# Editing a minibinder against a Magnolia sinica protein

## The target and its site

The target is the RGF1 INDUCIBLE TRANSCRIPTION FACTOR 1-like protein of Magnolia sinica, possibly a single domain of it.

Target sequence: MHETARKNEKNIFCLDCYTSIYPHCLSLHRSHRLLQIRRYVYHDVIQLDDLEKLIDCNFVQSYTTNKAKVVFLNHRPQSRPFKSSGNSCYTCERSLQDPYIFCSLFCKVTTIN

The starting design is a helical minibinder of 76 residues.

Starting sequence: SLLARRKFRALLKYLEKQTGIKVDEENMNQLIDALNEAETEQEFEQGMDLVDKVFGKVPDSVYKMIKQVWLDAISQ

Folding the sequences together gives this model.
């Protein structure tokens, strides 16, 4: 059974269902907007270049790594009190740099859409 | 800068030794990038949040050393 040679990880994000899916579930989402989930410091991220082709990324905080910009897929618990008052994520309250409103893709799409 | 990257790496390697938590080279480089590419204090604190998640909350003495490396780098 060569399905076991495929990834058993949810490494695709479906923008139309707001959920991560397995590669073997792609046929169920054939007409949907799909994004490759990548790893960044043990977290799931989406490349900004890929995301911008599909939705307006205004006000979602991005991070630069290896000269590419990424957006975190999910919110992350904040482990250290951050006193500097920029914005707070509208959905999960994580501290953000001005003028961002969302810390992650999931926070934006579950609140706006 | 290259000098700041070397100093960040040294401090993160110290954290590996102190905590016993090993970080592969790809994730190590990503942590270094987050700190070295930070242009504002808020970006620096976001980088430190990543460091805290990897190693557990970094002791204040090490935090201050990392922040000083960053402050020196952005003043160049």
């Amino acid at each position: 059974m060569h399905e076991t040679a495929r990834k058993n990880e949810k490494n695709i994000f479906c923008l139309d269902c707001y959920t991560s899916i397995y590669p073997h579930c792609l046929s169920l989402h054939r007409s949907h907007r799909l994004l490759q989930i990548r790893r960044y410091v043990y977290h799931d991220v989406i490349q900004l270049d890929d995301l911008e082709k599909l939705i307006d990324c205004n006000f979602v905080q991005s991070y630069t790594t290896n000269k590419a910009k990424v957006v975190f897929l999910n919110h992350r618990p904040q482990s250290r009190p951050f006193k500097s008052s920029g914005n707070s994520c509208y959905t999960c309250e994580r501290s953000l740099q001005d003028p961002y409103i969302f810390c992650s893709l999931f926070c934006k799409v579950t609140t706006i859409n | 800068s290259l000098l700041a990257r070397r100093k960040f790496r040294a401090l993160l390697k110290y954290l590996e030794k102190q905590t016993g938590i090993k970080v592969d080279e790809e994730n190590m480089n990503q942590l270094i990038d987050a700190l070295n590419e930070a242009e504002t204090e808020q970006e620096f604190e976001q980088g430190m949040d990543l460091v805290d998640k990897v190693f557990g909350k970094v002791p204040d003495s090490v935090y201050k050393m990392i922040k000083q490396v960053w402050l020196d780098a952005i003043s160049q």

The site combines an aromatic and hydrophobic stretch of the target, Y40, V41 and Y42, with Y63 and with loops bearing R80, F82, R94 and Q97. The binder meets it mainly through helices 2 and 3. All structures and outcomes here are computed predictions, untested by experiment. Each round edits the best design so far, called the template.

## Round 1: K53E

The K53E variant is predicted to be a far stronger binder than the starting design. In helix 3, lysine only grazes target P77, whereas glutamate forms a salt bridge with target R76 and a hydrogen bond with target H43. Reversing the charge beside an arginine probably turns an unfavorable pairing into an attraction. K53E enters the template.

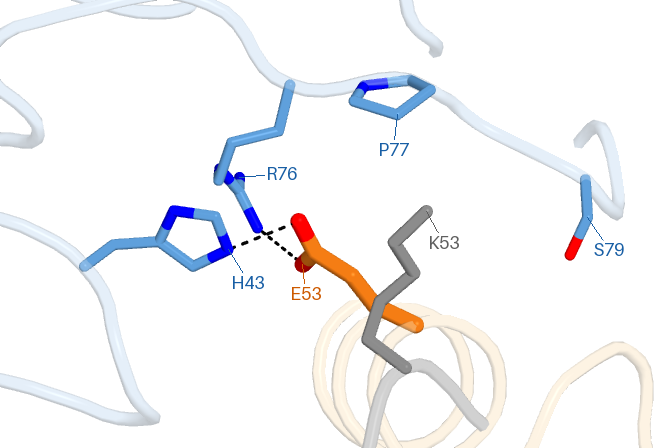
K53E with target H43, R76, P77 and S79, showing the old side chain in gray, the new in orange and target residues in blue. These views use one predicted model apiece and draw its polar contacts as dashes; a bond that most other predictions lack is treated as absent in the text.

## Round 2: Q30H+E45R

Once Q30H+E45R is made, the modelled interaction is undermined. In helix 2, histidine stays against target Y40 but trades the glutamine's hydrogen bond to the target V41 backbone for one to target T65. In helix 3, arginine keeps target F82 but loses the glutamate's hydrogen bonds to target K83 and S84. Either edit could be responsible, and neither is kept.

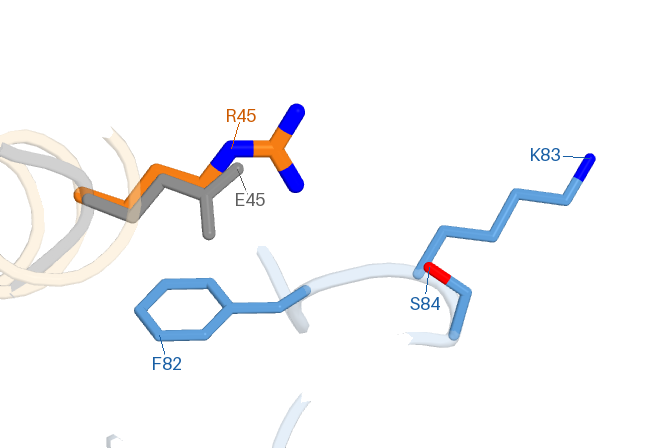
E45R with target F82, K83 and S84.

## Round 3: N27L+Q42N

The sequence containing N27L+Q42N is expected to bind about as tightly as the template, which stays. Leucine in helix 2 gives up a hydrogen bond to the target Y42 backbone but lies against both V41 and Y42. In helix 3, asparagine bonds to target Q61 and S95 instead of S85 and D98. The pose shifts, and gains may offset losses.

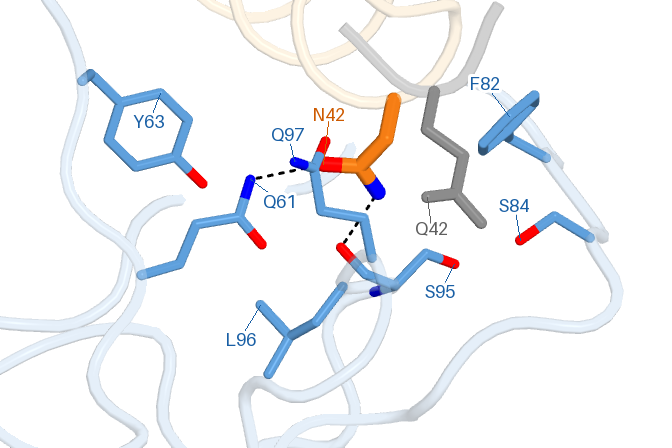
Q42N with target Q61, S95, L96 and Q97.

## Round 4: N27D+Q42S

For N27D+Q42S, the computed result is a large loss in binding. Both new residues keep a neighbor, target Y42 and Q97 respectively, but lose their hydrogen bonds to the target backbone. Aspartate lacks the amide donor of asparagine, and serine has little reach. Unlike round 3, no new contacts compensate, which may explain the difference. The pair is discarded.

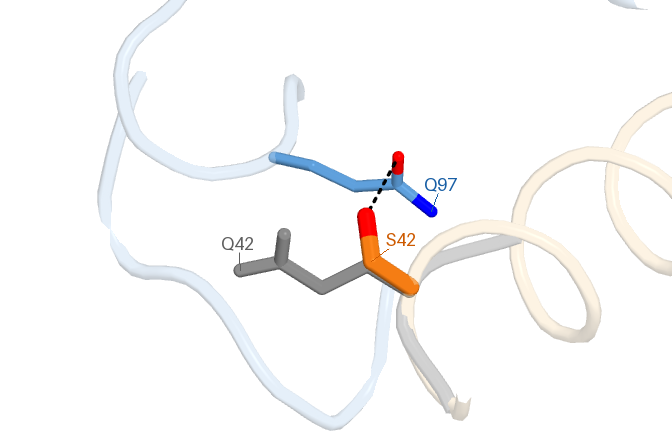
Q42S with target Q97, the old binder superposed on the new pose.

## Round 5: L50M

As a variant of the template, L50M is a weaker predicted binder. This helix 3 leucine sits among target Y40, V41 and Y63. Methionine retains them and reaches target F72, but hydrogen bonds from binder D24, Q42 and E45 disappear. The longer, more flexible chain may seat the helix less well, and leucine stays.

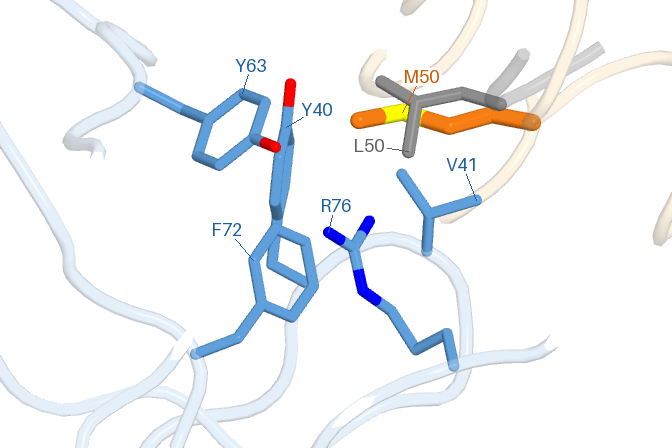
L50M with target Y40, V41, Y63 and F72.

## Round 6: D24V

With D24V in place, the predicted interaction weakens. The loop aspartate bonds to target Y42 through its backbone, while valine makes only marginal contact. Because the lost bond belongs to the main chain, β-branched valine may act by altering the loop's shape. The edit is dropped.

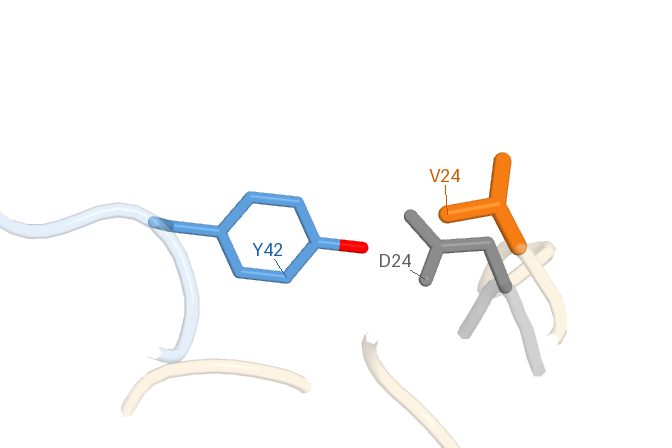
D24V with target Y42.

## Round 7: N27Q

The N27Q sequence is modelled to bind much more loosely and is set aside. Glutamine preserves the asparagine's contacts with target Y42 and adds both packing and a hydrogen bond at target V41. These contacts do not explain the loss.

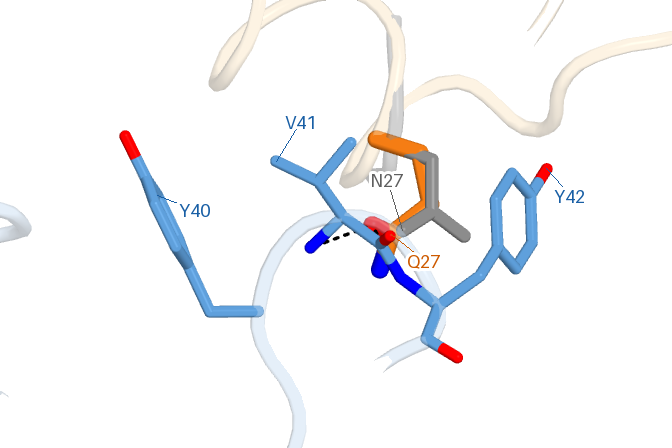
N27Q with target Y40, V41 and Y42.

## Round 8: D24Y+L31K

Predicted binding for D24Y+L31K falls far below the template's. In the template, binder D24 bonds to target Y42 and helix 2 residue L31 rests on target V41. The variant cannot be placed reliably, so its contacts are unknown. A charge against valine and a bulky ring in the loop are both plausible causes, and neither edit is retained.

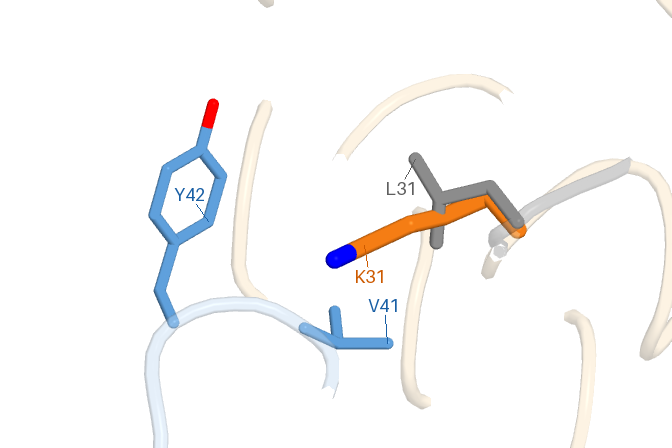
L31K with target V41 and Y42, the variant superposed on the earlier pose.

## Round 9: L50M+D52E

The L50M+D52E variant is a much weaker binder in the prediction and is discarded. Methionine keeps the leucine's hydrophobic partners, while glutamate in helix 3 keeps the salt bridge to target R80 and also touches S79. The loss exceeds that of L50M alone, suggesting a cost to the longer acid in this background, though the contacts show no reason.

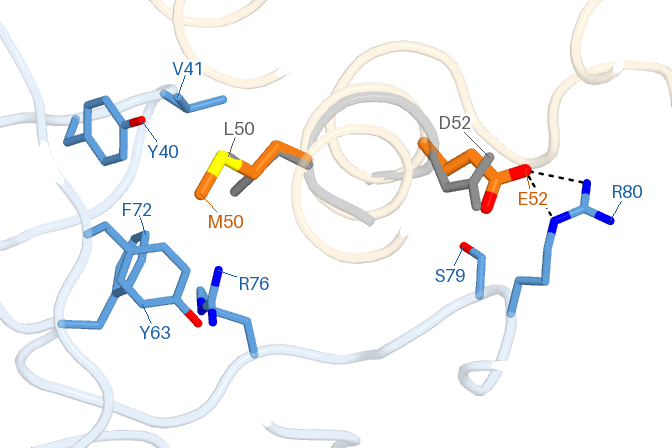
L50M+D52E with target Y40, V41, Y63, S79 and R80.

## Round 10: E45H

After E45H, the computed interaction is essentially preserved, and the template is unchanged. Histidine remains against target F82 without the glutamate's hydrogen bonds to target K83 and S84. Those bonds appear dispensable, so their loss alone is unlikely to explain round 2.

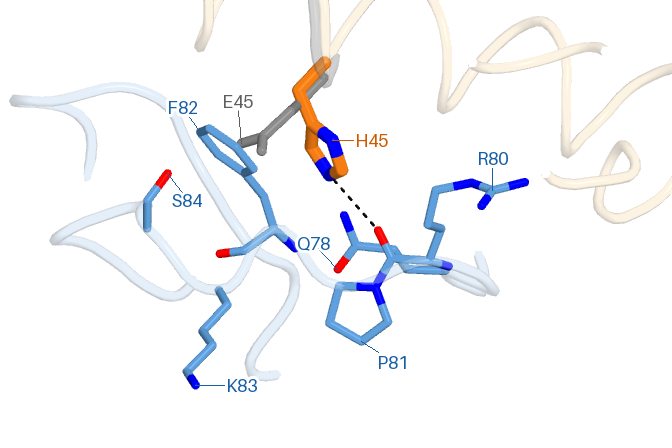
E45H with target F82, K83 and S84.

## Round 11: E43Q+D52W

The sequence containing E43Q+D52W is predicted to bind more tightly. Position 43 in helix 3 loses its charge and moves from the fringe of target Q97 to that of T64. Tryptophan gives up the salt bridge to target R80, lies along R80 and P81, and bonds to target S79 through its backbone. The pose shifts, and the gain cannot be assigned to either edit. Both are carried forward.

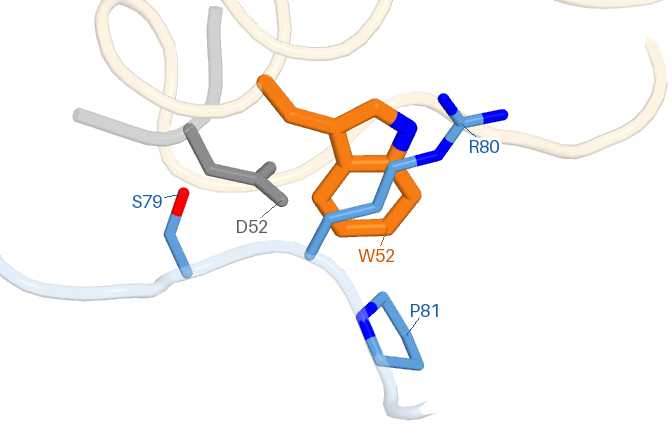
D52W with target S79, R80 and P81.

## Round 12: W52D+K57P+I66T

For W52D+K57P+I66T, the modelled result is a gain in binding over the template. Aspartate restores the salt bridge to target R80. Loop residue K57 has no stable partner, whereas proline meets target S79, perhaps also stiffening the loop and removing positive charge near R80. Position 66 in helix 4 has no lasting target contact before or after. Binder Q43 now settles against target T64. All three edits are kept, although their individual effects are unresolved.

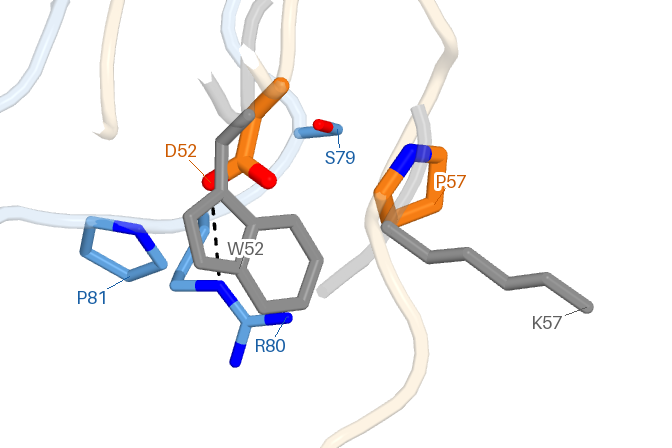
W52D+K57P with target S79, R80 and P81.

## Round 13: N27Q

On the updated template, N27Q is predicted to be a far weaker binder and is dropped. Glutamine again adds contacts with target V41, but binder V23 now loses target Y42, and binder Q43 loses target T64. The repeated result suggests that the longer amide fits poorly, despite touching more of the target.

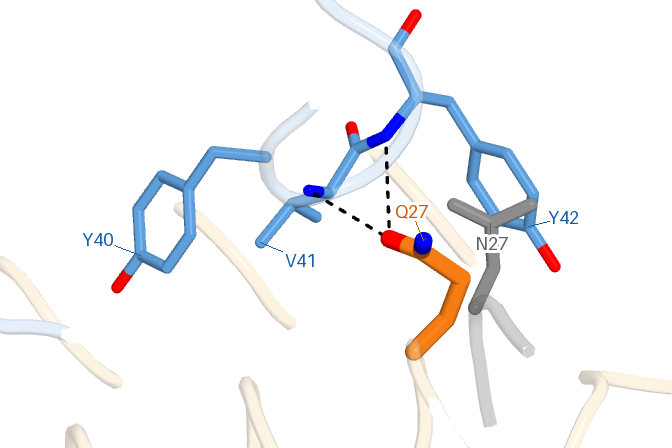
N27Q with target Y40, V41 and Y42.

## Round 14: Q42R+Q46L

Once Q42R+Q46L is made, the expected interaction is about as strong as before. Arginine exchanges hydrogen bonds to target Q97 and D98 for bonds to the backbone of target S84, N87 and L96. In helix 3, leucine replaces the glutamine's bonds to target S62, T64 and Q97 with packing against Q61, F82 and Q97. This region seems to accept different arrangements, but the template stays.

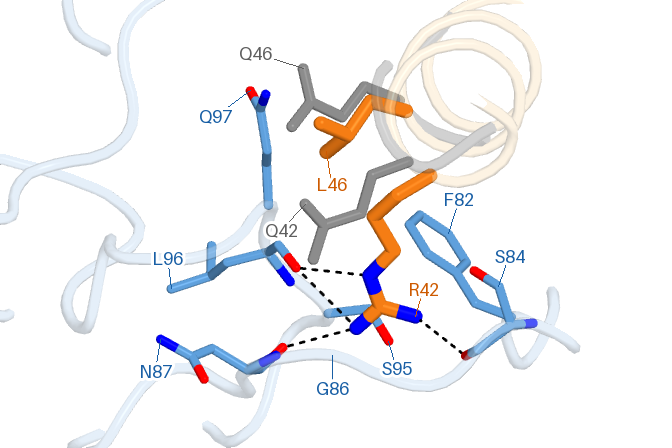
Q42R+Q46L with target F82, S84, N87, L96 and Q97, the old binder superposed on the new pose.

## Round 15: Q30M

The Q30M sequence binds with roughly unchanged tightness in the model and is not adopted. Methionine loses the hydrogen bond to the target V41 backbone but covers both Y40 and V41. Nonpolar contact plausibly substitutes for the bond on this hydrophobic surface.

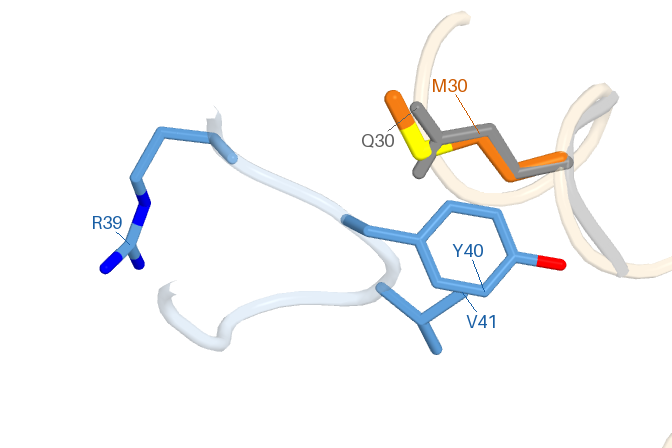
Q30M with target R39, Y40 and V41.

## Round 16: A34L+E45R

The computed outcome for A34L+E45R is a large loss of binding. In helix 2, alanine skims target Y40, and leucine makes only glancing contact with Y40 and Y63. Arginine retains target F82 but loses K83, while binder Q43 and Q46 lose contacts with target T64. Added bulk or positive charge near the basic loop could be responsible, as E45R is never tested alone. Neither edit is kept.

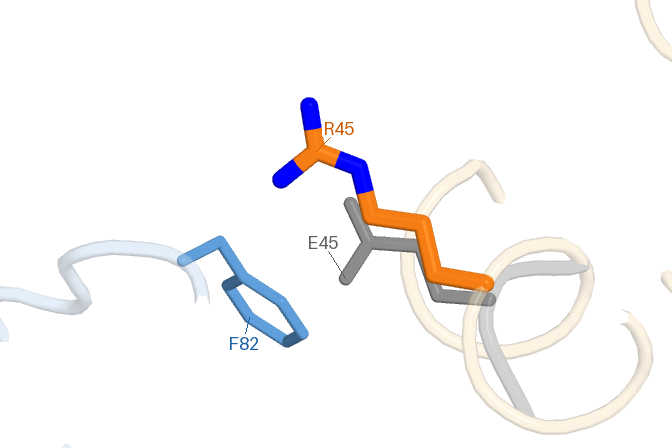
E45R with target F82, the old binder superposed on the new pose.

## Round 17: V23T

As a variant of the template, V23T is a much weaker predicted binder and is discarded. Threonine resembles this loop valine in shape, stays against target Y42 and even adds a hydrogen bond to it. The bond may not repay the cost of desolvating a hydroxyl where a methyl group sat.

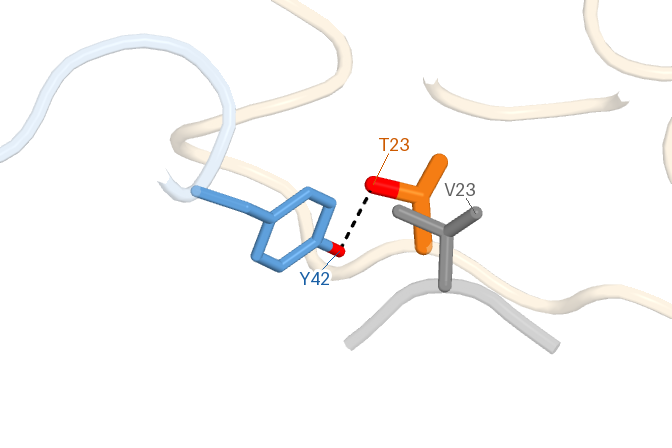
V23T with target Y42.

## The final design

The best design comes from round 12 and carries E43Q+K53E+K57P+I66T, with position 52 back to aspartate. It is predicted to bind far better than the starting design, with a confidently modelled interface.

Final sequence: SLLARRKFRALLKYLEKQTGIKVDEENMNQLIDALNEAETEQQFEQGMDLVDEVFGPVPDSVYKMTKQVWLDAISQ

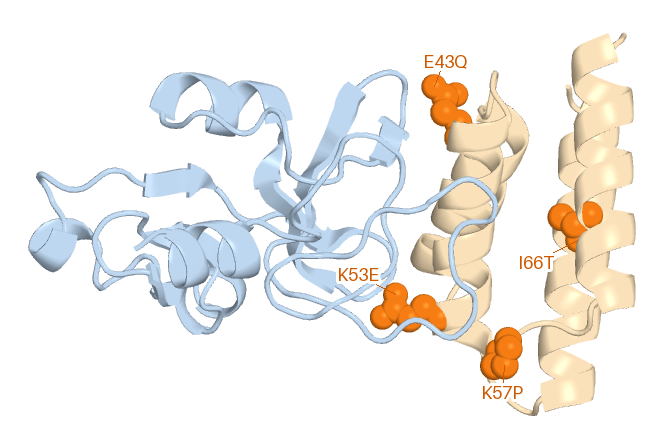
The final complex, with the target in pale blue, the binder in pale orange and side chains that differ from the start as orange spheres.

## What the target favors

The predictions favor acidic binder residues opposite the target's arginines. E53, facing target R76 and H43, gives the only gain isolated to a single edit. Binder D49 pairs with target R76 and R94, and D52 and D60 with R80, although an improved design also accommodates tryptophan at 52. Q43, P57 and T66 are supported only in combination with other edits.

Around target Y40, V41 and Y42, the predictions favor a close, largely nonpolar fit from binder V23, L31 and L50, with D24 and N27 supplying hydrogen bonds. Binder position 30 accepts glutamine or methionine, 45 accepts glutamate or histidine, and 42 and 46 tolerate joint replacement by arginine and leucine.

The edits to avoid are V23T, D24V, N27Q and L50M, each predicted to weaken binding alone. N27D, Q30H, L31K, D24Y, A34L, Q42S, E45R and D52E are suspect, having appeared only in unfavorable combinations. On this surface, additional contacts do not by themselves mean stronger predicted binding.